Target, a Roadblock/LC7 domain-containing protein from a Deltaproteobacteria bacterium: MVVADGDGLPLASSGDTFACDEVAARMVLVGTRIKEFNGTLFGAGHHWDVQMMKVEIEGSELLVCAVGGTAEARRRQITRGAAGALRILAV

Starting minibinder, 74 residues: GEEFEEYEVSASIEDLPDEKYKEIPNKKNPGRVFLLFYDDNKGTYFLFEVDIKTQKILGVLVTSSLKEVVIRIQ

Backbone model:
Amino acid sequence: MVVADGDGLPLASSGDTFACDEVAARMVLVGTRIKEFNGTLFGAGHHWDVQMMKVEIEGSELLVCAVGGTAEARRRQITRGAAGALRILAV
Amino acid sequence: GEEFEEYEVSASIEDLPDEKYKEIPNKKNPGRVFLLFYDDNKGTYFLFEVDIKTQKILGVLVTSSLKEVVIRIQ
């Protein structure tokens, strides 16, 4: 899982660092077009199963991405990551 | 069986910015269509794969390479 800023810079990540970095860099670009995604990301001969949502905190947008696993696991990671980010940054 | 997916959310084509997208038939999967957009500020192609009936976005290719776009469409 990865949480990134609006420039695609990872602020927090867990699991496969390479996948998180590659997904964050691409999903920030997707995020300029849509605020959520659940499907397959392709790029540079790779593909990843990704769920992404944008979370707005105090006028800024963050990108929360879950990569791989089952769709249910990604959904849970997104929900927990978004809630955690909101709680930490709202202080 | 019916798996209850209470929180499966993905964007629809209506959520995309009002831009000029090129519609490209998906020959291998006629139930889907490609929507191609080029962001020349970033030098980046976005190739969205959309389910025609549900209008849900099922996939996206993000690349600076037109060759990758052509390969994905084939």
């Amino acid at each position: 899982m990865v949480v990134a800023d609006g420039d695609g810079l990872p602020l927090a990540s867990s699991g496969d660092t390479f996948a998180c970095d590659e997904v964050a860099a691409r999903m920030v670009l997707v995020g300029t077009r849509i605020k959520e995604f659940n499907g397959t990301l392709f790029g540079a001969g790779h593909h990843w199963d990704v769920q992404m949502m944008k979370v707005e905190i105090e006028g800024s947008e963050l990108l929360v991405c879950a990569v791989g696993g089952t769709a249910e696991a990604r959904r849970r990671q997104i929900t927990r990551g978004a809630a955690g980010a909101l709680r930490i940054l709202a202080v | 069986g019916e798996e209850f997916e209470e929180y499966e959310v993905s964007a629809s084509i209506e959520d995309l910015p009002d831009e000029k997208y090129k519609e490209i038939p998906n020959k291998k999967n006629p139930g889907r269509v490609f929507l191609l957009f080029y962001d020349d500020n970033k030098g980046t192609y976005f190739l969205f794969e959309v389910d025609i009936k549900t209008q849900k976005i099922l996939g996206v290719l993000v690349t600076s390479s037109l060759k990758e776009v052509v390969i994905r469409i084939q």

The site combined a helix carrying R26, L29, V30 and R33, a loop residue at I34, and a stretch of strand from E36 to G43 that led into a loop at A44. The binder's fourth strand lay along the target's, with L58, V60 and V62 making backbone hydrogen bonds to target T40 and F42. Other binder side chains covered the helix, and binder E19 formed a salt bridge with target R33.

Each effect described here comes from scoring the interface of a predicted structure, so structures and outcomes alike were computed, not measured. Every design made two changes to the parent, the best binder so far, and replaced it only by scoring above it.

The first design, E8T with A11H, was predicted to be neutral. Both binder residues sat in a loop. E8 had only grazed target R75, and threonine found no lasting partner. A11 had brushed target I34 and E36, whereas histidine lay against N38 and hydrogen-bonded to its backbone. Binder V9 lost its contact with target E36, so gains and losses may have cancelled.

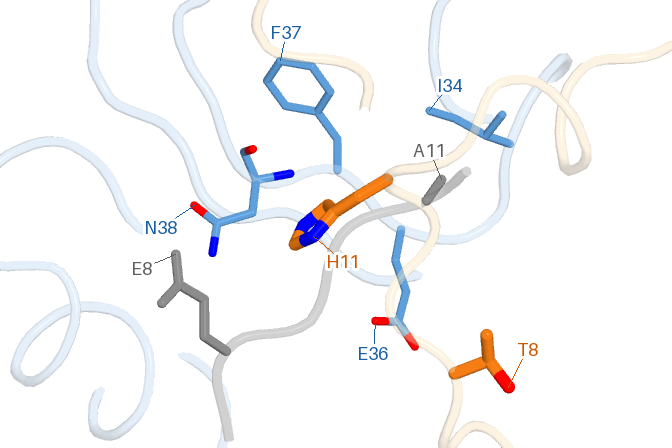
A11H and E8T near target I34, E36, F37 and N38, with old side chains in gray, new ones in orange and target residues in blue. Throughout, dashed lines are the polar contacts of just the one model drawn; a bond that most other predictions lack is treated as absent in the text.

Combining E8T with F46W also left the score about level. F46, on the binder's third strand, had covered target L29 and V30, and the larger tryptophan reached R33 as well. But binder K42 and V62 lost side-chain contacts with that same helix. There was apparently room for a bigger ring, with no net benefit.

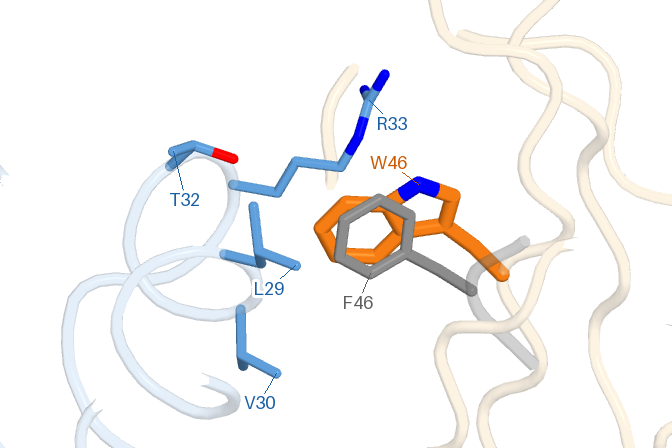
F46W beside target L29, V30, T32 and R33.

L16V with E68F was predicted to be severely damaging. In the parent, L16 had reached from a binder loop to target I34, and E68, on the binder's helix, had hydrogen-bonded to the backbone of target A44. Valine is shorter than leucine, and a phenylalanine side chain cannot make that bond. Either change could have been responsible, and the complex was too uncertain for new contacts to be read.

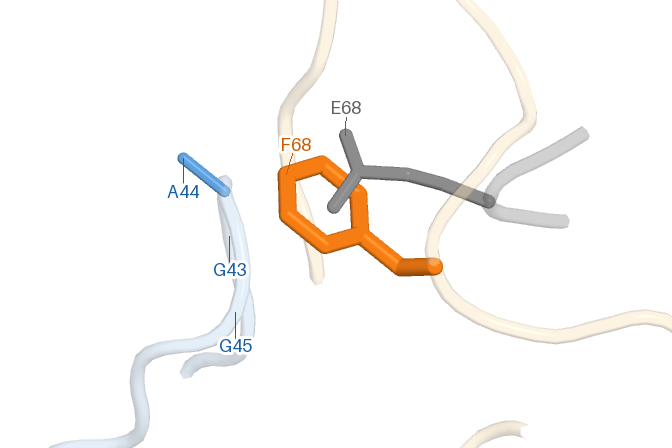
E68F, with the variant laid onto the parent's pose, near target G43, A44 and G45.

The pair E8M and L58F scored much like the parent. Methionine at binder position 8 only skimmed target Q51. Position 58, on the pairing strand, held target T40 through a backbone hydrogen bond, which phenylalanine kept. A contact made by the main chain can survive a considerable change of side chain.

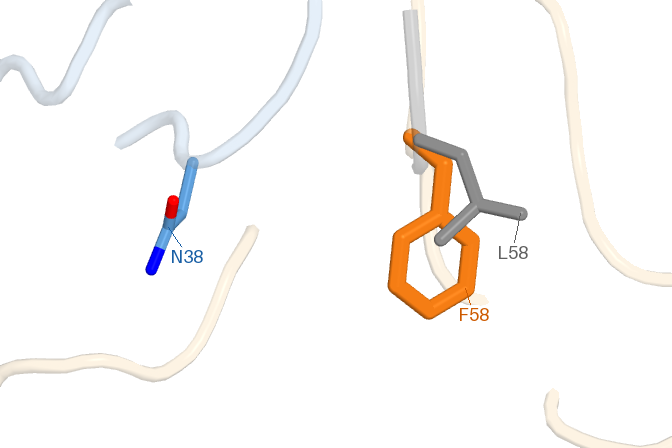
L58F near target N38.

P17K together with L61Q was predicted to be tolerated. Binder P17 had rested against target R33, and lysine, which shares arginine's positive charge, made no stable contact. On the pairing strand, glutamine lay against target F42 as leucine had, suggesting that this contact did not require a fully hydrophobic side chain.

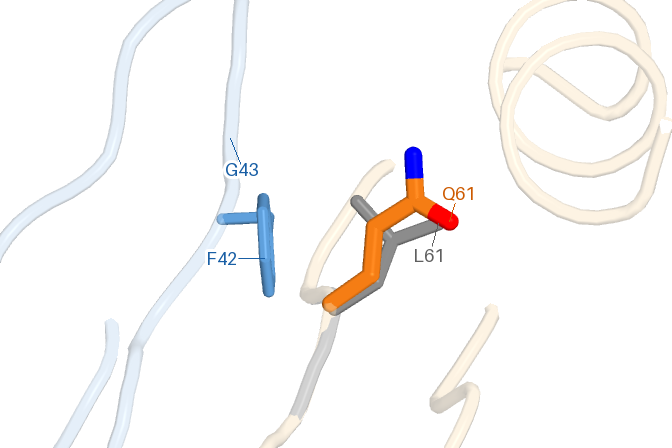
L61Q beside target F42 and G43.

The score hardly moved for Y7D with R72L. Binder Y7 had been at the fringe of the interface, and aspartate kept only a glancing contact with target R75. On the binder's helix, leucine took over from R72 against target F42, so the arginine's charge seemed dispensable. Binder V62 lost its backbone bond to F42 at no evident cost.

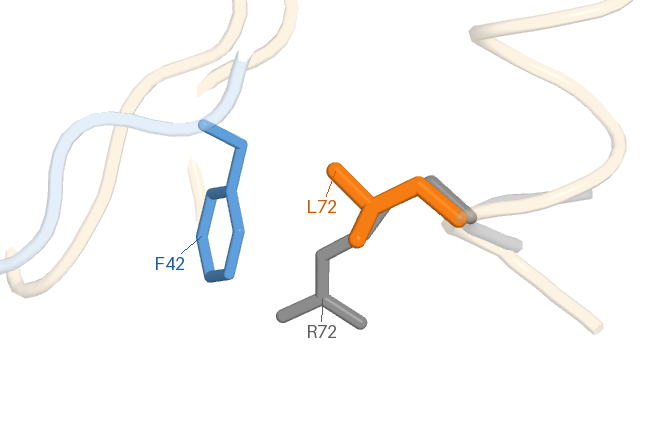
R72L next to target F42.

E8M with L61V was neutral by the score. The methionine again stayed peripheral, just touching target N38 and Q51. Valine, a branched residue well suited to strands, preserved the contact between binder position 61 and target F42 despite being smaller. Binder F46 lost touch with target V30, and the V62 backbone bond was again absent.

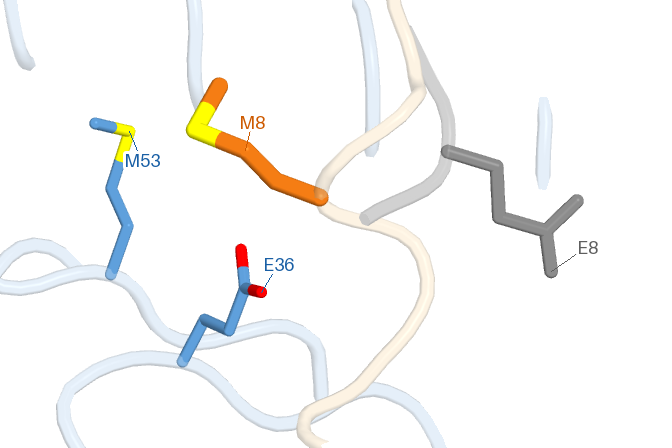
E8M near target E36 and M53, with the old binder laid onto the new pose.

F48I and R72M together were predicted to make little difference. Neither phenylalanine nor isoleucine at position 48, on the binder's third strand, touched the target consistently. Methionine at 72 leaned on target F42, plausibly offering the ring the same sort of flexible, nonpolar surface as the stem of arginine.

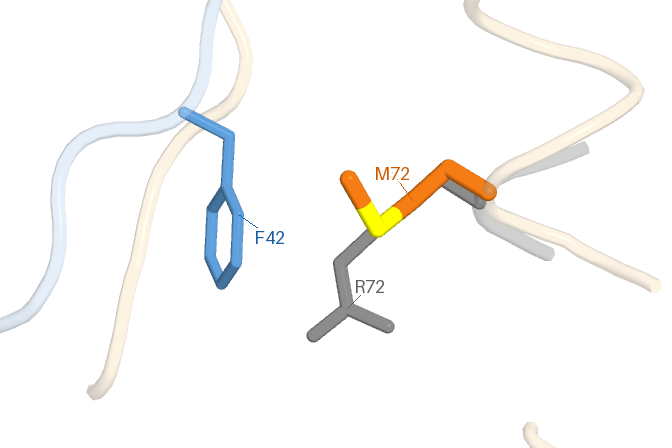
R72M against target F42.

D15K with V62D scored far below the parent. Binder D15 had sat near the like-charged target E36, so lysine there might have relieved a repulsion. V62, however, had nestled against target R26 and L29 while its backbone bonded to F42. Aspartate is costly to bury and a poor strand former, which made it the likelier culprit. No reliable pose emerged, though, and the two changes were not separated.

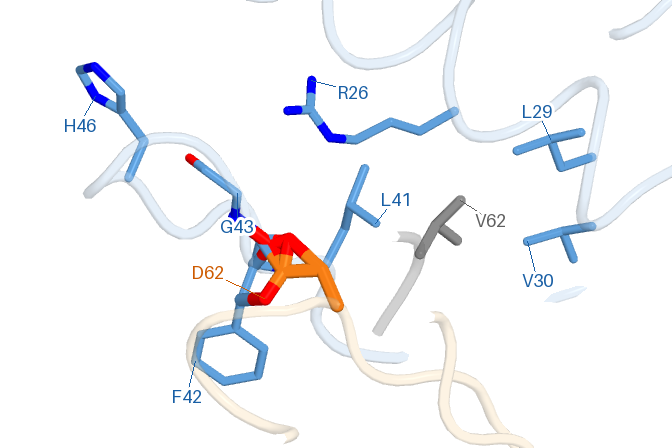
V62D among target R26, L29, V30, L41 and F42.

A11L with R72W was predicted to be deleterious. Leucine turned the faint contacts of binder A11 into packing against target I34, E36 and F37, and tryptophan stayed on target F42. Meanwhile, binder I57 lost target F37 and binder V60 lost target V30. The added bulk at one or both positions may have unsettled the central hydrophobic contacts.

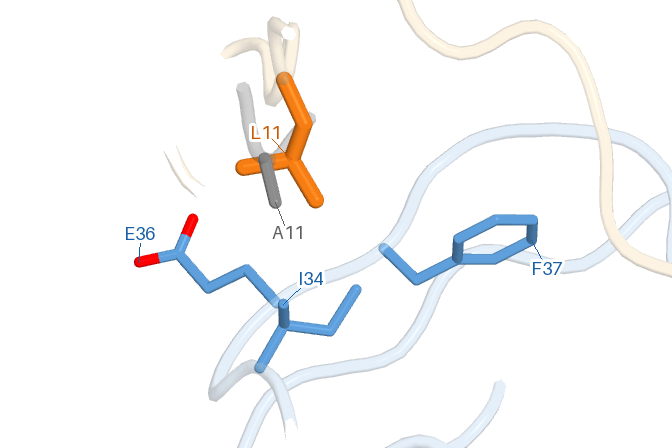
A11L beside target I34, E36 and F37.

E8H with A11Y scored on a par with the parent. Neither new ring settled on the target, and the light contacts of the original residues disappeared. These two binder loop positions seemed to be contributing little in the parent.

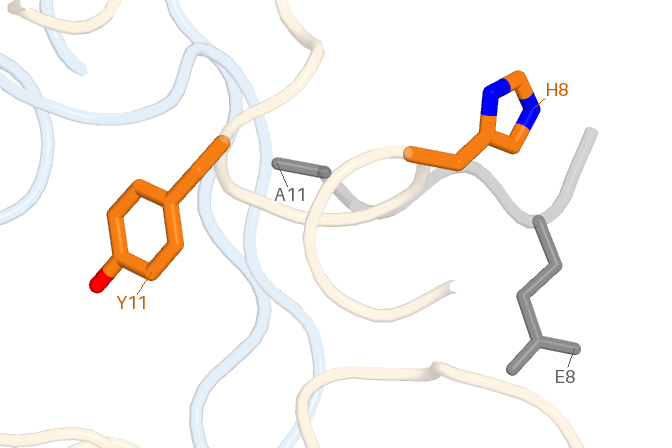
A11Y and E8H, with the old binder laid onto the new pose and no target residue close enough to draw.

The combination of E3R and E68G was inferior by the score. Binder position 3 had no regular contact before or after. Glycine at 68 removed the hydrogen bond to target A44, and nearby R72 came off target F42. Since glycine also tends to destabilize helices, a loosening of the binder's helix was a plausible explanation.

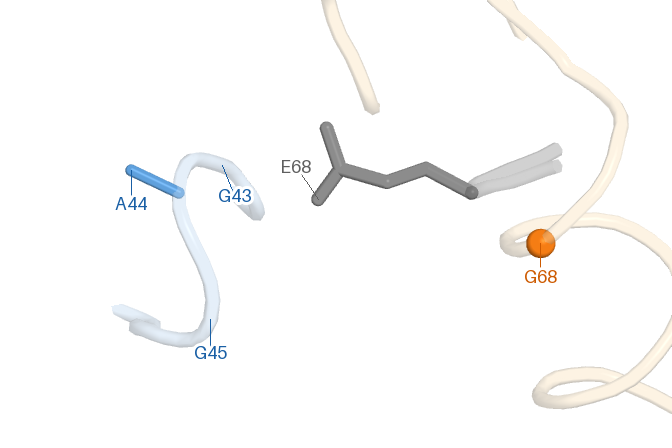
E68G near target G43, A44 and G45.

For S10N with K42E, the predicted effect was neutral. Both serine and asparagine at binder position 10 only brushed target E36. Binder K42, in a loop, had lain against target L29, and glutamate did likewise despite the opposite charge. That contact probably used the carbon chain the two residues have in common.

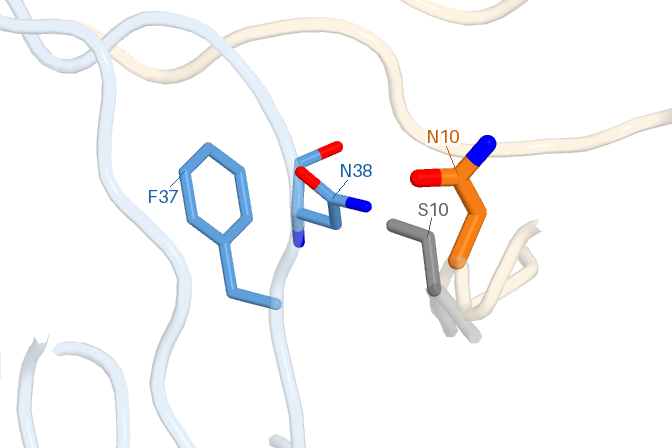
S10N near target F37 and N38.

V9G with R72H was predicted to be beneficial, and this design became the parent. Binder V9 had packed against target E36, while glycine passed lightly over E36, F37, N38 and Q51. Histidine kept position 72 on target F42. Glycine may have let the loop settle more comfortably, or the compact ring may have suited F42. The contacts did not explain the gain, and neither change could be credited alone.

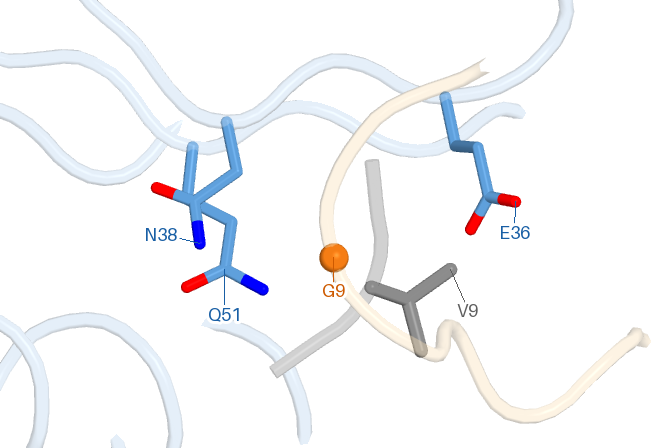
V9G near target E36, N38 and Q51.

Against this new parent, E5D with L61F scored about the same. Binder position 5 stayed clear of the target. Phenylalanine at 61 extended the packing from target F42 to G43, and binder G9 gained a backbone bond to target N38. Perhaps offsetting these gains, binder V62 and E68 lost their hydrogen bonds to target F42 and A44.

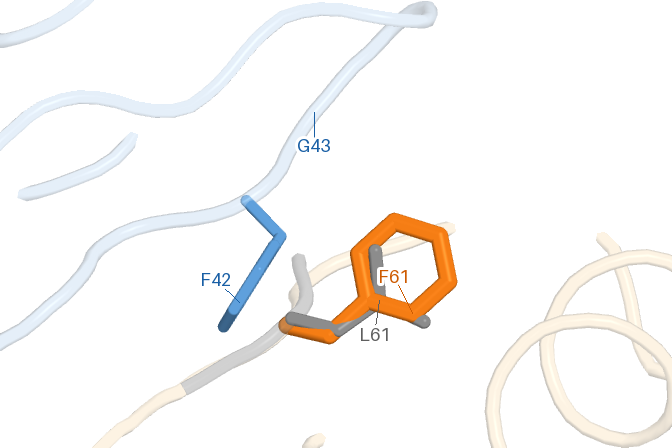
L61F beside target F42 and G43.

F46L with G59A scored above the parent, and both changes were carried forward. Leucine at binder position 46 kept target L29 and V30 and added R33. On the pairing strand, G59 had hardly met the target, but alanine's methyl group packed against T40 and F42. Binder D39, T44 and F48 gained contacts with target R33, L29 and V30 respectively, while binder F37 left R33. The smaller leucine may have let the sheet fit more closely against the helix as alanine filled a gap, though their separate shares were unknown.

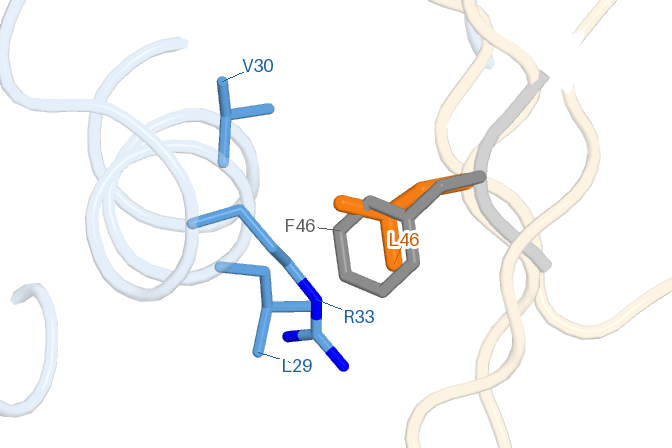
F46L against target L29, V30 and R33.

L16N with E68Q was predicted to be strongly deleterious. The polar asparagine gave up binder L16's hydrophobic contact with target I34, and glutamine failed to keep the bond to target A44. The binder loop also rearranged: A11 left target I34 and P17 left R33, while E14 made new contacts. Both large drops involving position 68 had also altered L16, which hinted that the leucine mattered, although it was never changed alone.

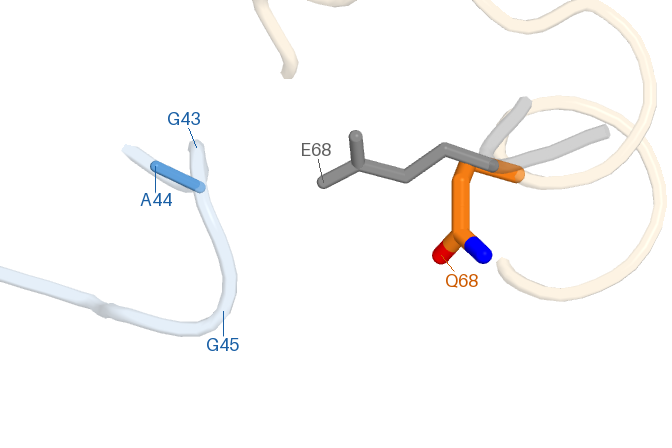
E68Q near target G43, A44 and G45.

F4Y with L61I scored below the parent. Binder F4 had just touched target R75, and tyrosine made no persistent contact. Isoleucine at 61 still packed against target F42, as glutamine, valine and phenylalanine had. The contacts gave no clear reason for the decline.

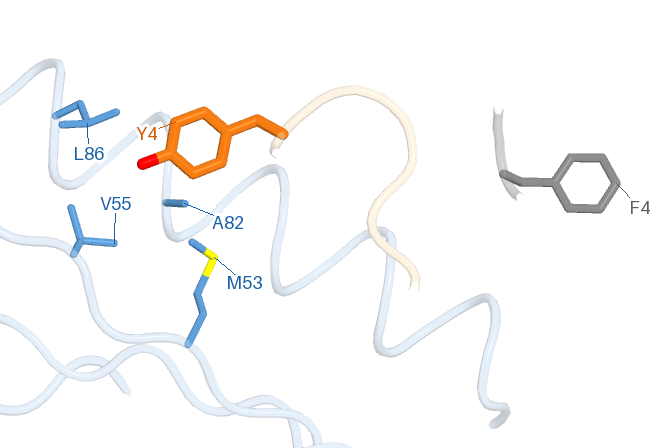
F4Y near target M53, V55, A82 and L86, with the old binder laid onto the new pose.

The best design overall carried V9G, F46L, G59A and R72H. It scored far above the starting binder, and its interface was predicted with confidence.

Final sequence: GEEFEEYEGSASIEDLPDEKYKEIPNKKNPGRVFLLFYDDNKGTYLLFEVDIKTQKILAVLVTSSLKEVVIHIQ

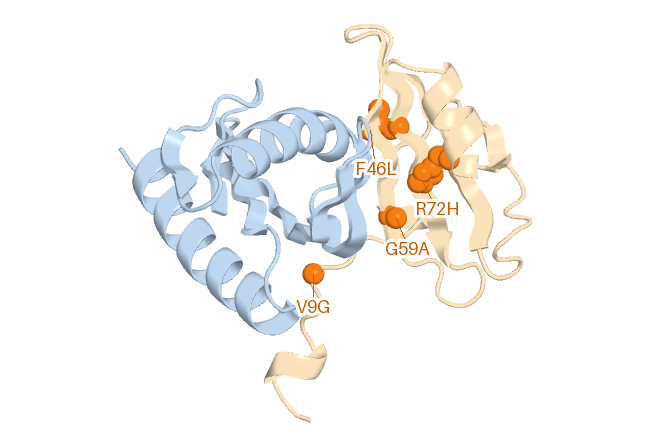
The final complex, with the target in pale blue, the binder in pale orange and the side chains that differ from the start as orange spheres.

For this target, the predictions favored a binder strand whose positions 58, 60 and 62 paired with the backbone of target T40 and F42. Compact nonpolar side chains lined that strand in the best design: A59 on target T40 and F42, V60 on V30, F37 and L41, and V62 on R26 and L41. Target F42 accepted varied partners at binder positions 61 and 72, with leucine and histidine in the top scorer.

Over the target's helix, the favored arrangement put binder L46 on L29, V30 and R33, and F48 on V30, with acidic E19 and D39 forming salt bridges to R33. At the edges, it kept hydrophobic L16 and I57 on target I34, glutamate at 68 for the backbone of target A44, and glycine at loop position 9.

The predictions argued against aspartate at binder position 62, shortening L16 or making it polar, replacing E68, and combining leucine at 11 with tryptophan at 72, although each warning came from paired changes. Larger side chains that simply added contacts brought no predicted advantage, while both improvements came from designs that made at least one side chain smaller.